Designing an antibody Fv against a bacterial pyridoxamine 5'-phosphate oxidase family protein

This site posed a problem of mixed chemistry. Its largely helical surface set charged side chains close to aliphatic and aromatic ones, so a binder had to cover nonpolar patches without stranding a charge away from water. The target was a bacterial protein of the pyridoxamine 5'-phosphate oxidase family, possibly a single domain of it. All structures and binding outcomes here were computed, and none was measured in an assay.

Target sequence: MAQTNDHEMVSIYPFSDEEVDQLMDHSNECVLMWATRDGWPVGVTHAFVWRDGKVWLTFGSHRHRAEAIRRDPRVSVVVSSAGYPRRSSKGMPSGSITMKGRGEFFDDDHTKHWFYRASAVRDFPTRDP

Starting Fv: VH: EVKLHQSGAELVNPGASVKISCKAPGYIFFFGFTEWVKQRPGHGLEWIGEILLVLGFTNYNEKFKDKATFTADTSSNTAYMQLSSLTSDDSAVYYCAKASFLYWGQGTTVTVSS VL: DIELTQSPSSMYASLGERVTITCKASQDIGKYLNWFQQKPGKSPKTLIYHSRLLMDGVPSRFSGSGSGQDYSLIISSLEFEDMGIYYCLQYYGLPLTFGGGTKLELK

Predicted structure:
Amino acid sequence: MAQTNDHEMVSIYPFSDEEVDQLMDHSNECVLMWATRDGWPVGVTHAFVWRDGKVWLTFGSHRHRAEAIRRDPRVSVVVSSAGYPRRSSKGMPSGSITMKGRGEFFDDDHTKHWFYRASAVRDFPTRDP
Amino acid sequence: EVKLHQSGAELVNPGASVKISCKAPGYIFFFGFTEWVKQRPGHGLEWIGEILLVLGFTNYNEKFKDKATFTADTSSNTAYMQLSSLTSDDSAVYYCAKASFLYWGQGTTVTVSS
Amino acid sequence: DIELTQSPSSMYASLGERVTITCKASQDIGKYLNWFQQKPGKSPKTLIYHSRLLMDGVPSRFSGSGSGQDYSLIISSLEFEDMGIYYCLQYYGLPLTFGGGTKLELK
Repeated sequence: MAQTNDHEMVSIYPFSDEEVDQLMDHSNECVLMWATRDGWPVGVTHAFVWRDGKVWLTFGSHRHRAEAIRRDPRVSVVVSSAGYPRRSSKGMPSGSITMKGRGEFFDDDHTKHWFYRASAVRDFPTRDP
Repeated sequence: EVKLHQSGAELVNPGASVKISCKAPGYIFFFGFTEWVKQRPGHGLEWIGEILLVLGFTNYNEKFKDKATFTADTSSNTAYMQLSSLTSDDSAVYYCAKASFLYWGQGTTVTVSS
Repeated sequence: DIELTQSPSSMYASLGERVTITCKASQDIGKYLNWFQQKPGKSPKTLIYHSRLLMDGVPSRFSGSGSGQDYSLIISSLEFEDMGIYYCLQYYGLPLTFGGGTKLELK
């Protein structure tokens, strides 16, 4: 098998399904990555919600990343234990996962309702009032 | 520490209306759902409904859709619930809660006189 | 509507005892479940959110677990101040619904 320099960086210890859920429940942010028109990989740190085996994010529909993902929906998402909040994470898995996927956009009220409700429990416990 | 402040106890006549307030820090007020909950002895906790200002969402429990009305005043970071056509069944403690019930108000006791 | 069935509805327990309270949902709720404690004359206080995440300031003897339809609140070593009524709430789907409560009393 040929080696390439484009190998993904992954945890050297495989996560079980439970460890993936623990990492995704406790981490406050991910890195979302997409390709520019010229094919450059770019990314940002971003808050997310983990639901139904998917990473969910919200951003403005006219943002450059939204335009790029509509054009080429291939994305990668990294979630790592570095995103755990300042609270103790004793017993939680350490390391990271990389997910490859396709972006799909939703703007219906049903999706927005549960998204904003779910995101509150991730955002507000870690915010200074 | 997030603190939610509700208006004080109300003693009202049957058939009247009452308006309960819930004040929150501005970021939670605008970006978080305001939830309203009823508690009577022997009836546990009942969800009345919710309002989310940033998207203009309002959801009522079907049981309370003709009883409760939600409004808000953005200049004072205050959400309101109006209860109309009061009967003895409306005598209860009413709570507001924010951020998917992470934070609760202190409660407002409404007593409908007979 | 998504029903939440708490068990037991009431119980007596001794200081230092491990206490388990369960909440069963009528469908998969994806860990969108909170646990509250309510003492007489007080508002509910959130202990656990999203099935197992502990609120700041809540003692480490409290923990939560579960996924799908089956959820538990655990007190590893009961203390006197833990007396009260415990409620679960699901916020997966509308209408939002509470469990019937579990009254915890000192034996």

Residues are numbered sequentially along each chain, not by an antibody scheme, and the binder's are labelled heavy-chain or light-chain. Each round mutated the best design so far, the incumbent, and was judged against it.

Round 1 combined heavy-chain Leu102 to Lys with light-chain Tyr32 to His and Arg52 to Lys, and the prediction was a large loss in affinity. No reliable complex emerged. The leucine had rested on target Val121 and Pro125, the tyrosine on Arg51 and Ala118, and the arginine had paired with Glu18 and Asp25. A charge on the leucine's nonpolar patch was one plausible cause.

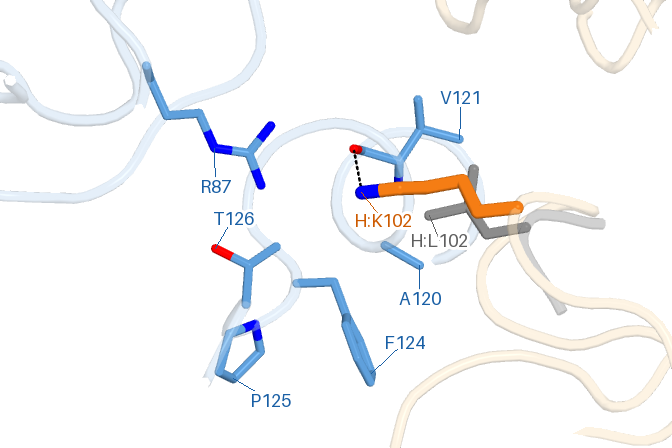
Heavy-chain Leu102 to Lys near target Val121, Phe124 and Pro125, with the old side chain gray, the new one orange and target residues blue. Only one of the repeated predictions is pictured each time, with dashes for its possible hydrogen bonds; the text follows the consensus of the predictions, so the two can differ.

In round 2, heavy-chain Ser100 to Gln with light-chain Tyr32 to Trp and Asp56 to Tyr was computed to be affinity-neutral. The glutamine kept a hydrogen bond to target Arg117, the tryptophan reached Val49, and the new tyrosine traded a salt bridge with Arg87 for contact with Pro129. Gains and losses may have cancelled, and the starting design stayed.

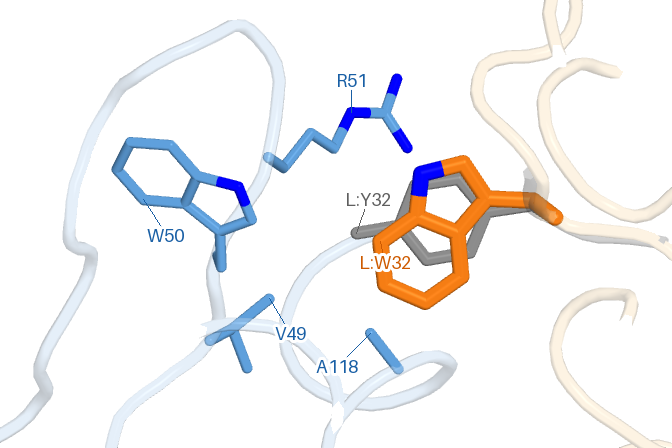
Light-chain Tyr32 to Trp beside target Val49, Arg51 and Ala118.

With light-chain Leu54 to Phe and Tyr91 to Met in round 3, the binder was predicted to bind about as strongly. A backbone hydrogen bond to target Arg87 disappeared, and the methionine only grazed Arg117, where the tyrosine had covered Arg117 and Val121. Neither old interaction seemed essential, but the mutations were not kept.

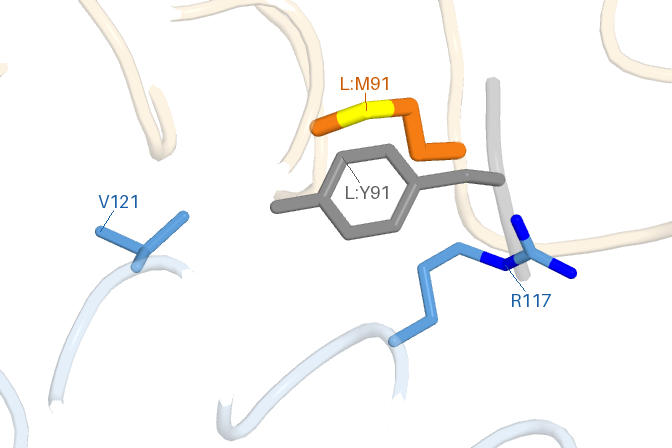
Light-chain Tyr91 to Met beside target Arg117 and Val121.

After light-chain Asp56 to Gln in round 4, modelled affinity was level with the incumbent's, which stayed. The CDR-L2 salt bridge to target Arg87 gave way to glancing contacts. Ion pairs near solvent often earn little, because water serves both partners nearly as well.

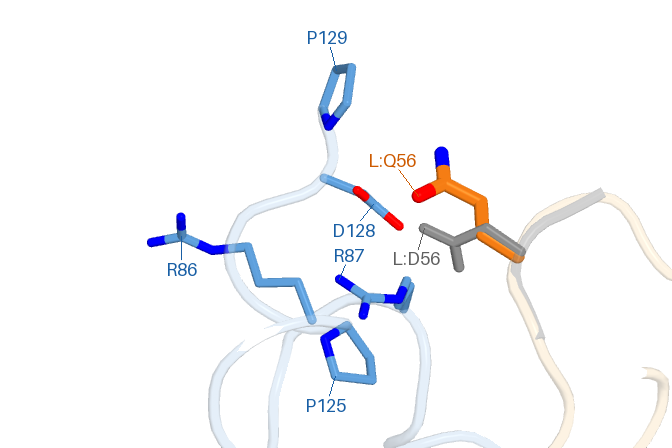
Light-chain Asp56 to Gln near target Arg87, Asp128 and Pro129.

Round 5 paired heavy-chain Leu102 to Arg with light-chain Asp56 to Trp, a change predicted to reduce affinity. The complex could not be placed with confidence. Since the aspartate had already proved replaceable, suspicion fell on again putting a cation where the CDR-H3 leucine met target Val121 and Pro125.

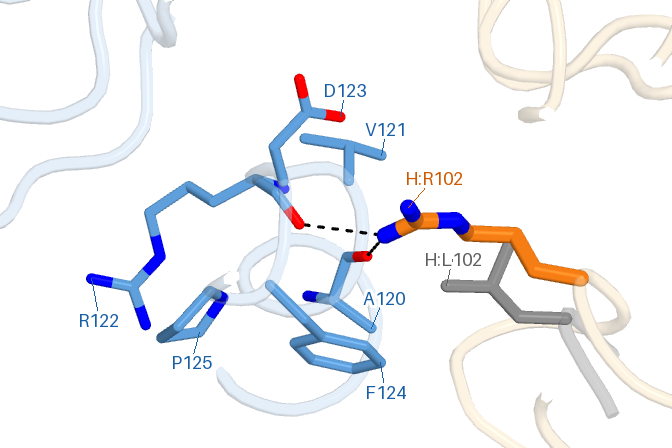
Heavy-chain Leu102 to Arg near target Val121, Phe124 and Pro125.

Given heavy-chain Phe57 to Ser and light-chain Tyr91 to Trp in round 6, the binder was expected to bind more strongly. The phenylalanine had lain against target Asp109, Lys112 and His113; the small serine hydrogen-bonded to His113, as did heavy-chain Asn59. In CDR-L3, the broader indole added target Ala118 to the tyrosine's Arg117 and Val121. Either mutation could have helped, and both entered the new incumbent.

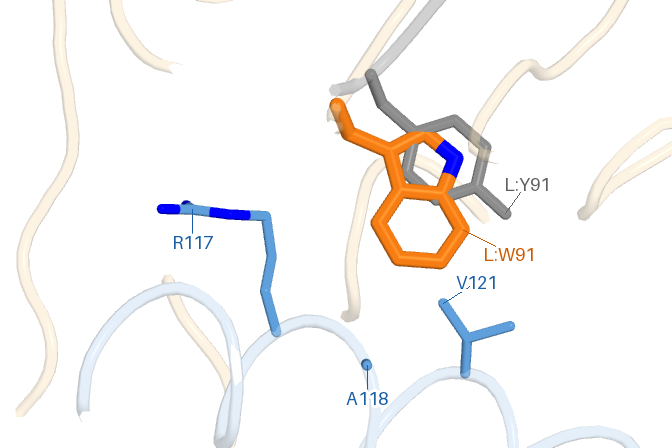
Light-chain Tyr91 to Trp against target Arg117, Ala118 and Val121.

Round 7 made heavy-chain Glu50 to Gln and light-chain Leu53 to Tyr, and computed affinity fell sharply. No dependable pose remained. The CDR-H2 glutamate had formed a salt bridge with target Arg117, which a neutral amide cannot reproduce. Crowding was also possible where the tyrosine replaced a leucine that had touched target His26.

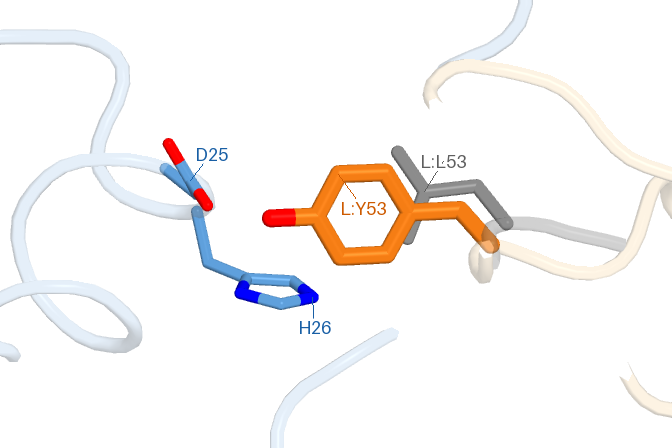
Light-chain Leu53 to Tyr near target Asp25 and His26, with the variant laid onto the earlier design's pose.

Light-chain Leu96 to Tyr, alone in round 8, was strongly affinity-reducing in the prediction. The leucine had only brushed target Arg117, yet the variant had no credible pose. This CDR-L3 position typically lies where the variable domains meet, so there may have been no room for a ring.

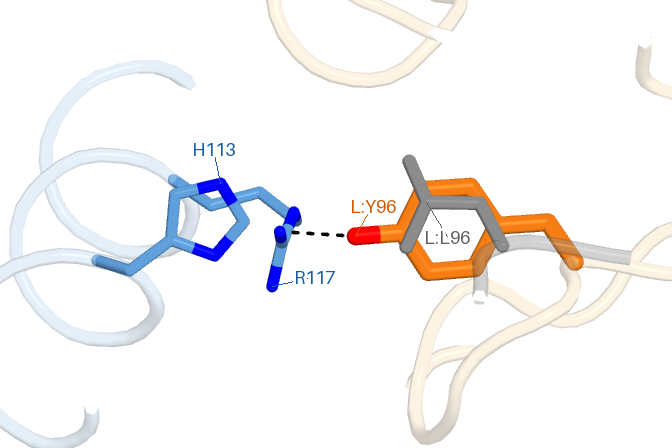
Light-chain Leu96 to Tyr near target His113 and Arg117.

Carrying heavy-chain Phe30 to Tyr and Glu50 to Lys in round 9, the binder was predicted to bind far less strongly. Again the pose was unresolved. The phenylalanine had made no consistent contact, so the likelier cause was the lysine, which put a like charge in place of target Arg117's acidic partner.

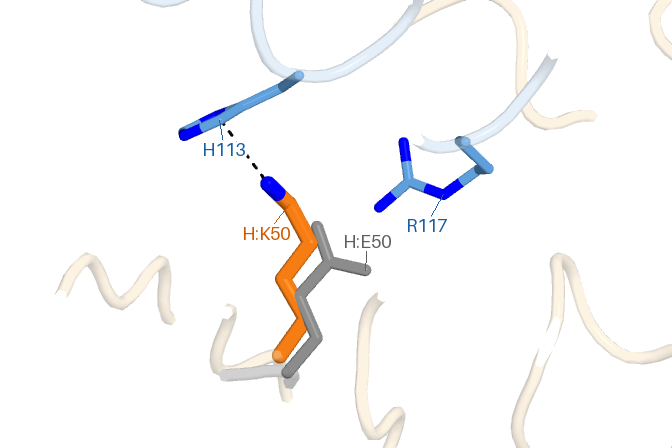
Heavy-chain Glu50 to Lys near target His113 and Arg117.

After light-chain Tyr49 to Leu in round 10, the model showed parity in affinity, and the incumbent stood. At this framework position, leucine covered target Val121 and Pro125 as tyrosine had. Nonpolar bulk apparently sufficed, without the ring or hydroxyl.

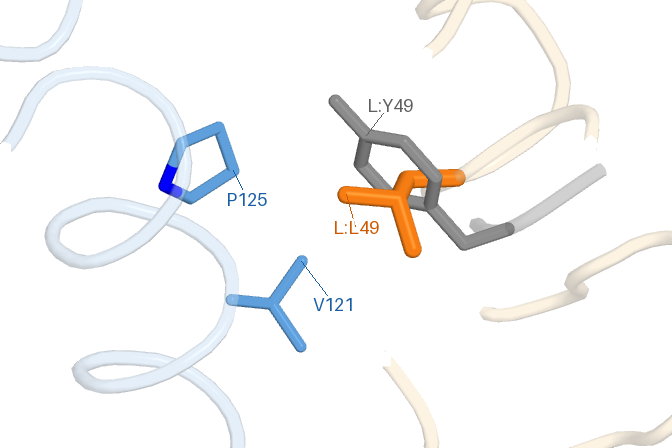
Light-chain Tyr49 to Leu against target Val121 and Pro125.

Round 11 tried light-chain Tyr32 to Asp, which was computed to reduce affinity. The CDR-L1 tyrosine had leaned on target Arg51; the aspartate formed a salt bridge with it and a hydrogen bond to Trp114, while light-chain Tyr92 lost its hydrogen bond to target Asp52. The new bonds may not have repaid the cost of desolvating a short carboxylate and giving up the ring's packing.

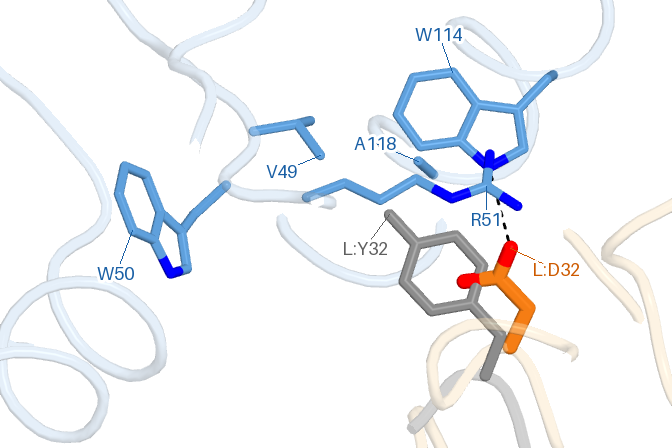
Light-chain Tyr32 to Asp beside target Arg51 and Trp114.

With heavy-chain Ile28 to Thr and light-chain Trp91 to Tyr in round 12, the binder was expected to bind less strongly. The threonine let go of target Phe124, and the restored tyrosine held Arg117 without the indole's reach to Ala118 and Val121. Both mutations removed nonpolar contact, so the blame could not be divided.

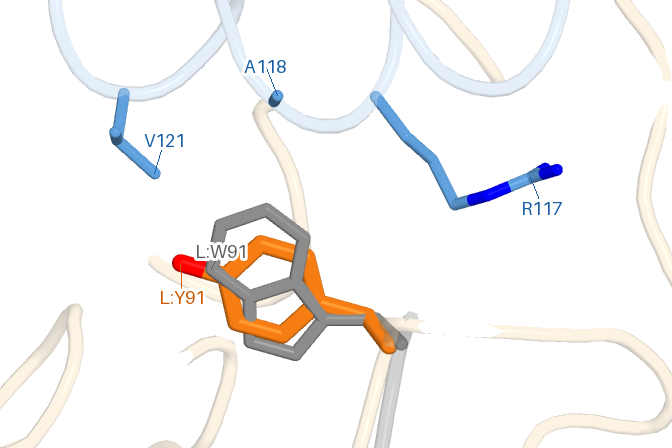
Light-chain Trp91 to Tyr beside target Arg117, Ala118 and Val121.

After heavy-chain Ala99 to Ile in round 13, the binder showed a predicted gain in affinity. The CDR-H3 alanine had touched only target Phe124, whereas isoleucine also reached Ala120 and Val121. Filling this hydrophobic space apparently outweighed the loss of the hydrogen bond from heavy-chain Ser100 to the target backbone. The variant became the incumbent.

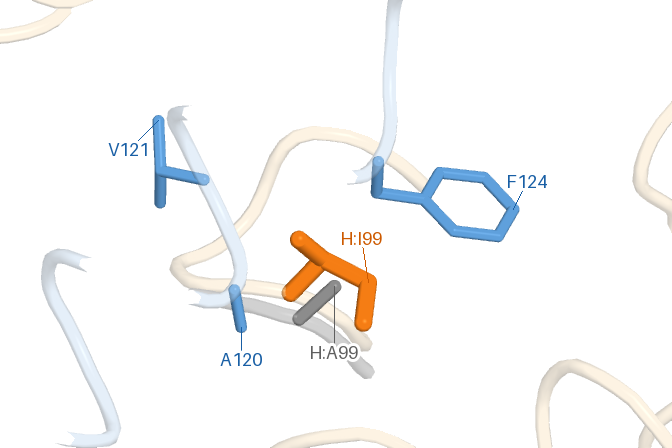
Heavy-chain Ala99 to Ile against target Ala120, Val121 and Phe124.

Heavy-chain Tyr27 to Phe, in round 14, was modelled as affinity-neutral and left aside. Both CDR-H1 rings sat against target Phe124, suggesting that the hydroxyl contributed little.

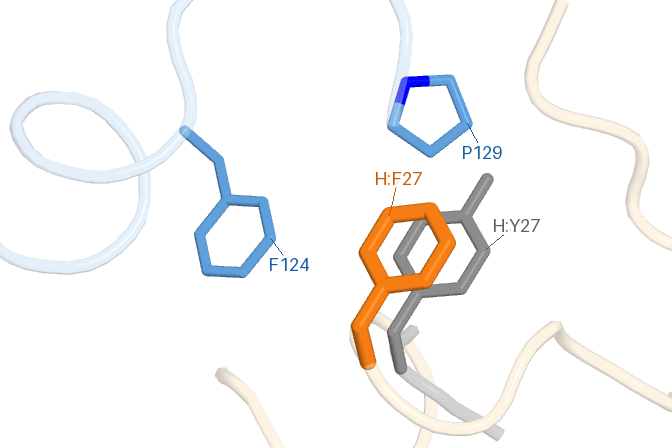
Heavy-chain Tyr27 to Phe near target Phe124 and Pro129.

Given light-chain Trp91 to Phe and Tyr92 to Val in round 15, the binder was predicted to bind much more weakly. No trustworthy pose was found. The tryptophan had spanned target Arg117, Ala118 and Val121, and the tyrosine had packed and hydrogen-bonded against Arg51 and Asp52. Shrinking both may have undermined CDR-L3's hold on the two regions.

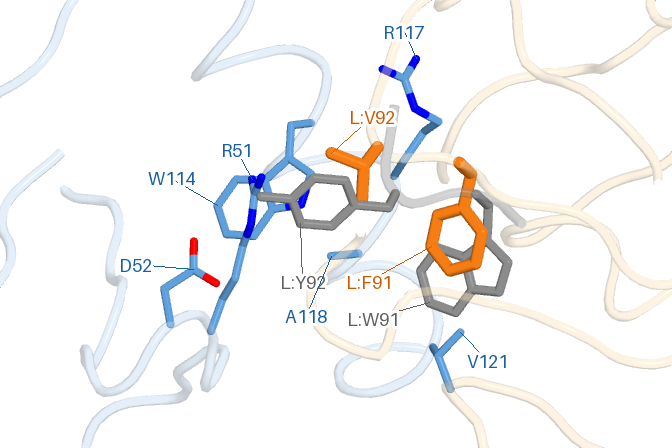
Light-chain Trp91 to Phe and Tyr92 to Val near target Arg51, Asp52, Arg117 and Val121.

Round 16 joined heavy-chain Tyr103 to Arg with light-chain Tyr32 to Arg and Gly93 to Asp, and computed affinity rose. The heavy-chain arginine kept the tyrosine's contact with target Phe124 and added a salt bridge to Asp128. The aspartate hydrogen-bonded to target His110, where glycine had made no lasting contact. The light-chain arginine lay along target Arg51 despite their like charges and hydrogen-bonded to the Trp50 backbone. Its length may have preserved packing that aspartate lacked, though it could also have been a cost offset by the other mutations. All three entered the incumbent.

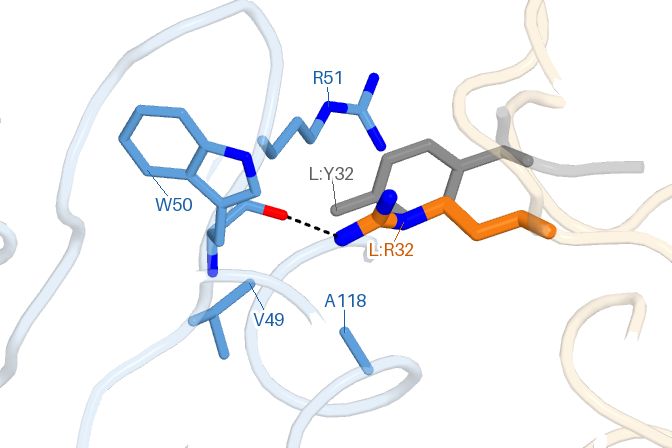
Light-chain Tyr32 to Arg beside target Trp50 and Arg51.

In round 17, heavy-chain Phe33 to Pro with light-chain Leu94 to Thr was affinity-neutral by prediction, and neither was kept. The proline retained contact with target Arg117 but left His113, which heavy-chain Glu50 and Leu52 took up, perhaps in compensation. The threonine, like the leucine, scarcely met the target.

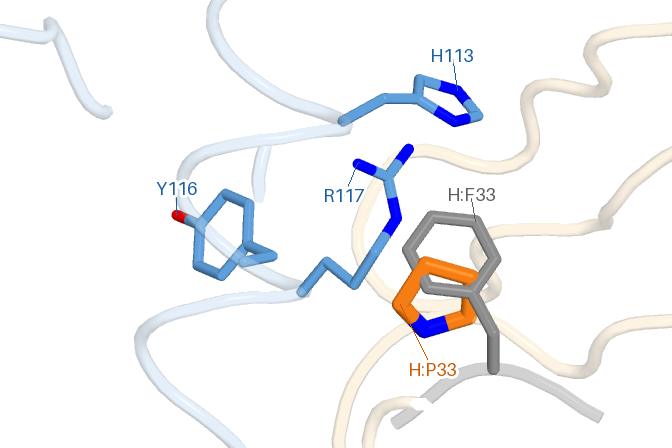
Heavy-chain Phe33 to Pro near target His113, Tyr116 and Arg117.

The best design was therefore that of round 16, predicted to bind far better than the start, with a confidently modelled interface. It carried heavy-chain Phe57 to Ser, Ala99 to Ile and Tyr103 to Arg, and light-chain Tyr32 to Arg, Tyr91 to Trp and Gly93 to Asp.

Final Fv: VH: EVKLHQSGAELVNPGASVKISCKAPGYIFFFGFTEWVKQRPGHGLEWIGEILLVLGSTNYNEKFKDKATFTADTSSNTAYMQLSSLTSDDSAVYYCAKISFLRWGQGTTVTVSS VL: DIELTQSPSSMYASLGERVTITCKASQDIGKRLNWFQQKPGKSPKTLIYHSRLLMDGVPSRFSGSGSGQDYSLIISSLEFEDMGIYYCLQWYDLPLTFGGGTKLELK

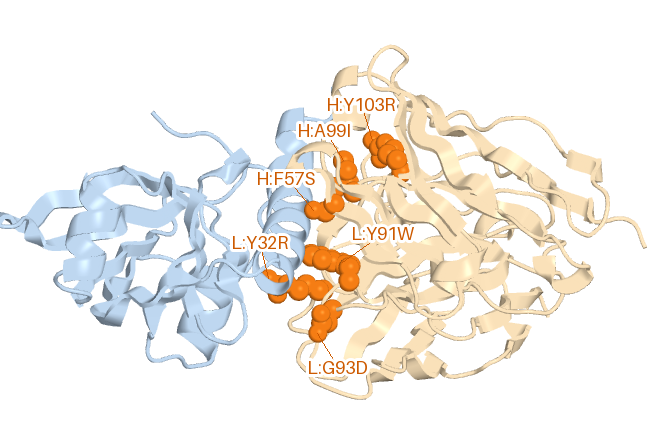
The whole final complex, with the target pale blue, the binder pale orange and side chains that differ from the start as orange spheres.

Taken together, the predictions favored a binder built around the target's helical stretch from His113 to Phe124. Target Arg117 called for acidic partners, supplied by heavy-chain Glu35 and Glu50. The neighboring Ala118, Ala120, Val121 and Phe124 called for nonpolar bulk, from heavy-chain Ile99 and Leu102 and light-chain Trp91; of the favorable mutations, only the isoleucine was tested alone.

Around this core, the favored design offered polar side chains to target His113 and His110 through heavy-chain Ser57 and light-chain Asp93, and a cation to target Asp128 through heavy-chain Arg103. Light-chain Lys31 and Arg52 met the acidic patch around target Asp25, while the large light-chain Arg32 and Tyr92 lay against target Arg51.

The predictions argued directly against tyrosine at light-chain 96 and aspartate at light-chain 32. On the less certain evidence of combined mutations, they also argued against removing the negative charge at heavy-chain 50, placing a cation at heavy-chain 102, or shrinking light-chain 91 and 92 together.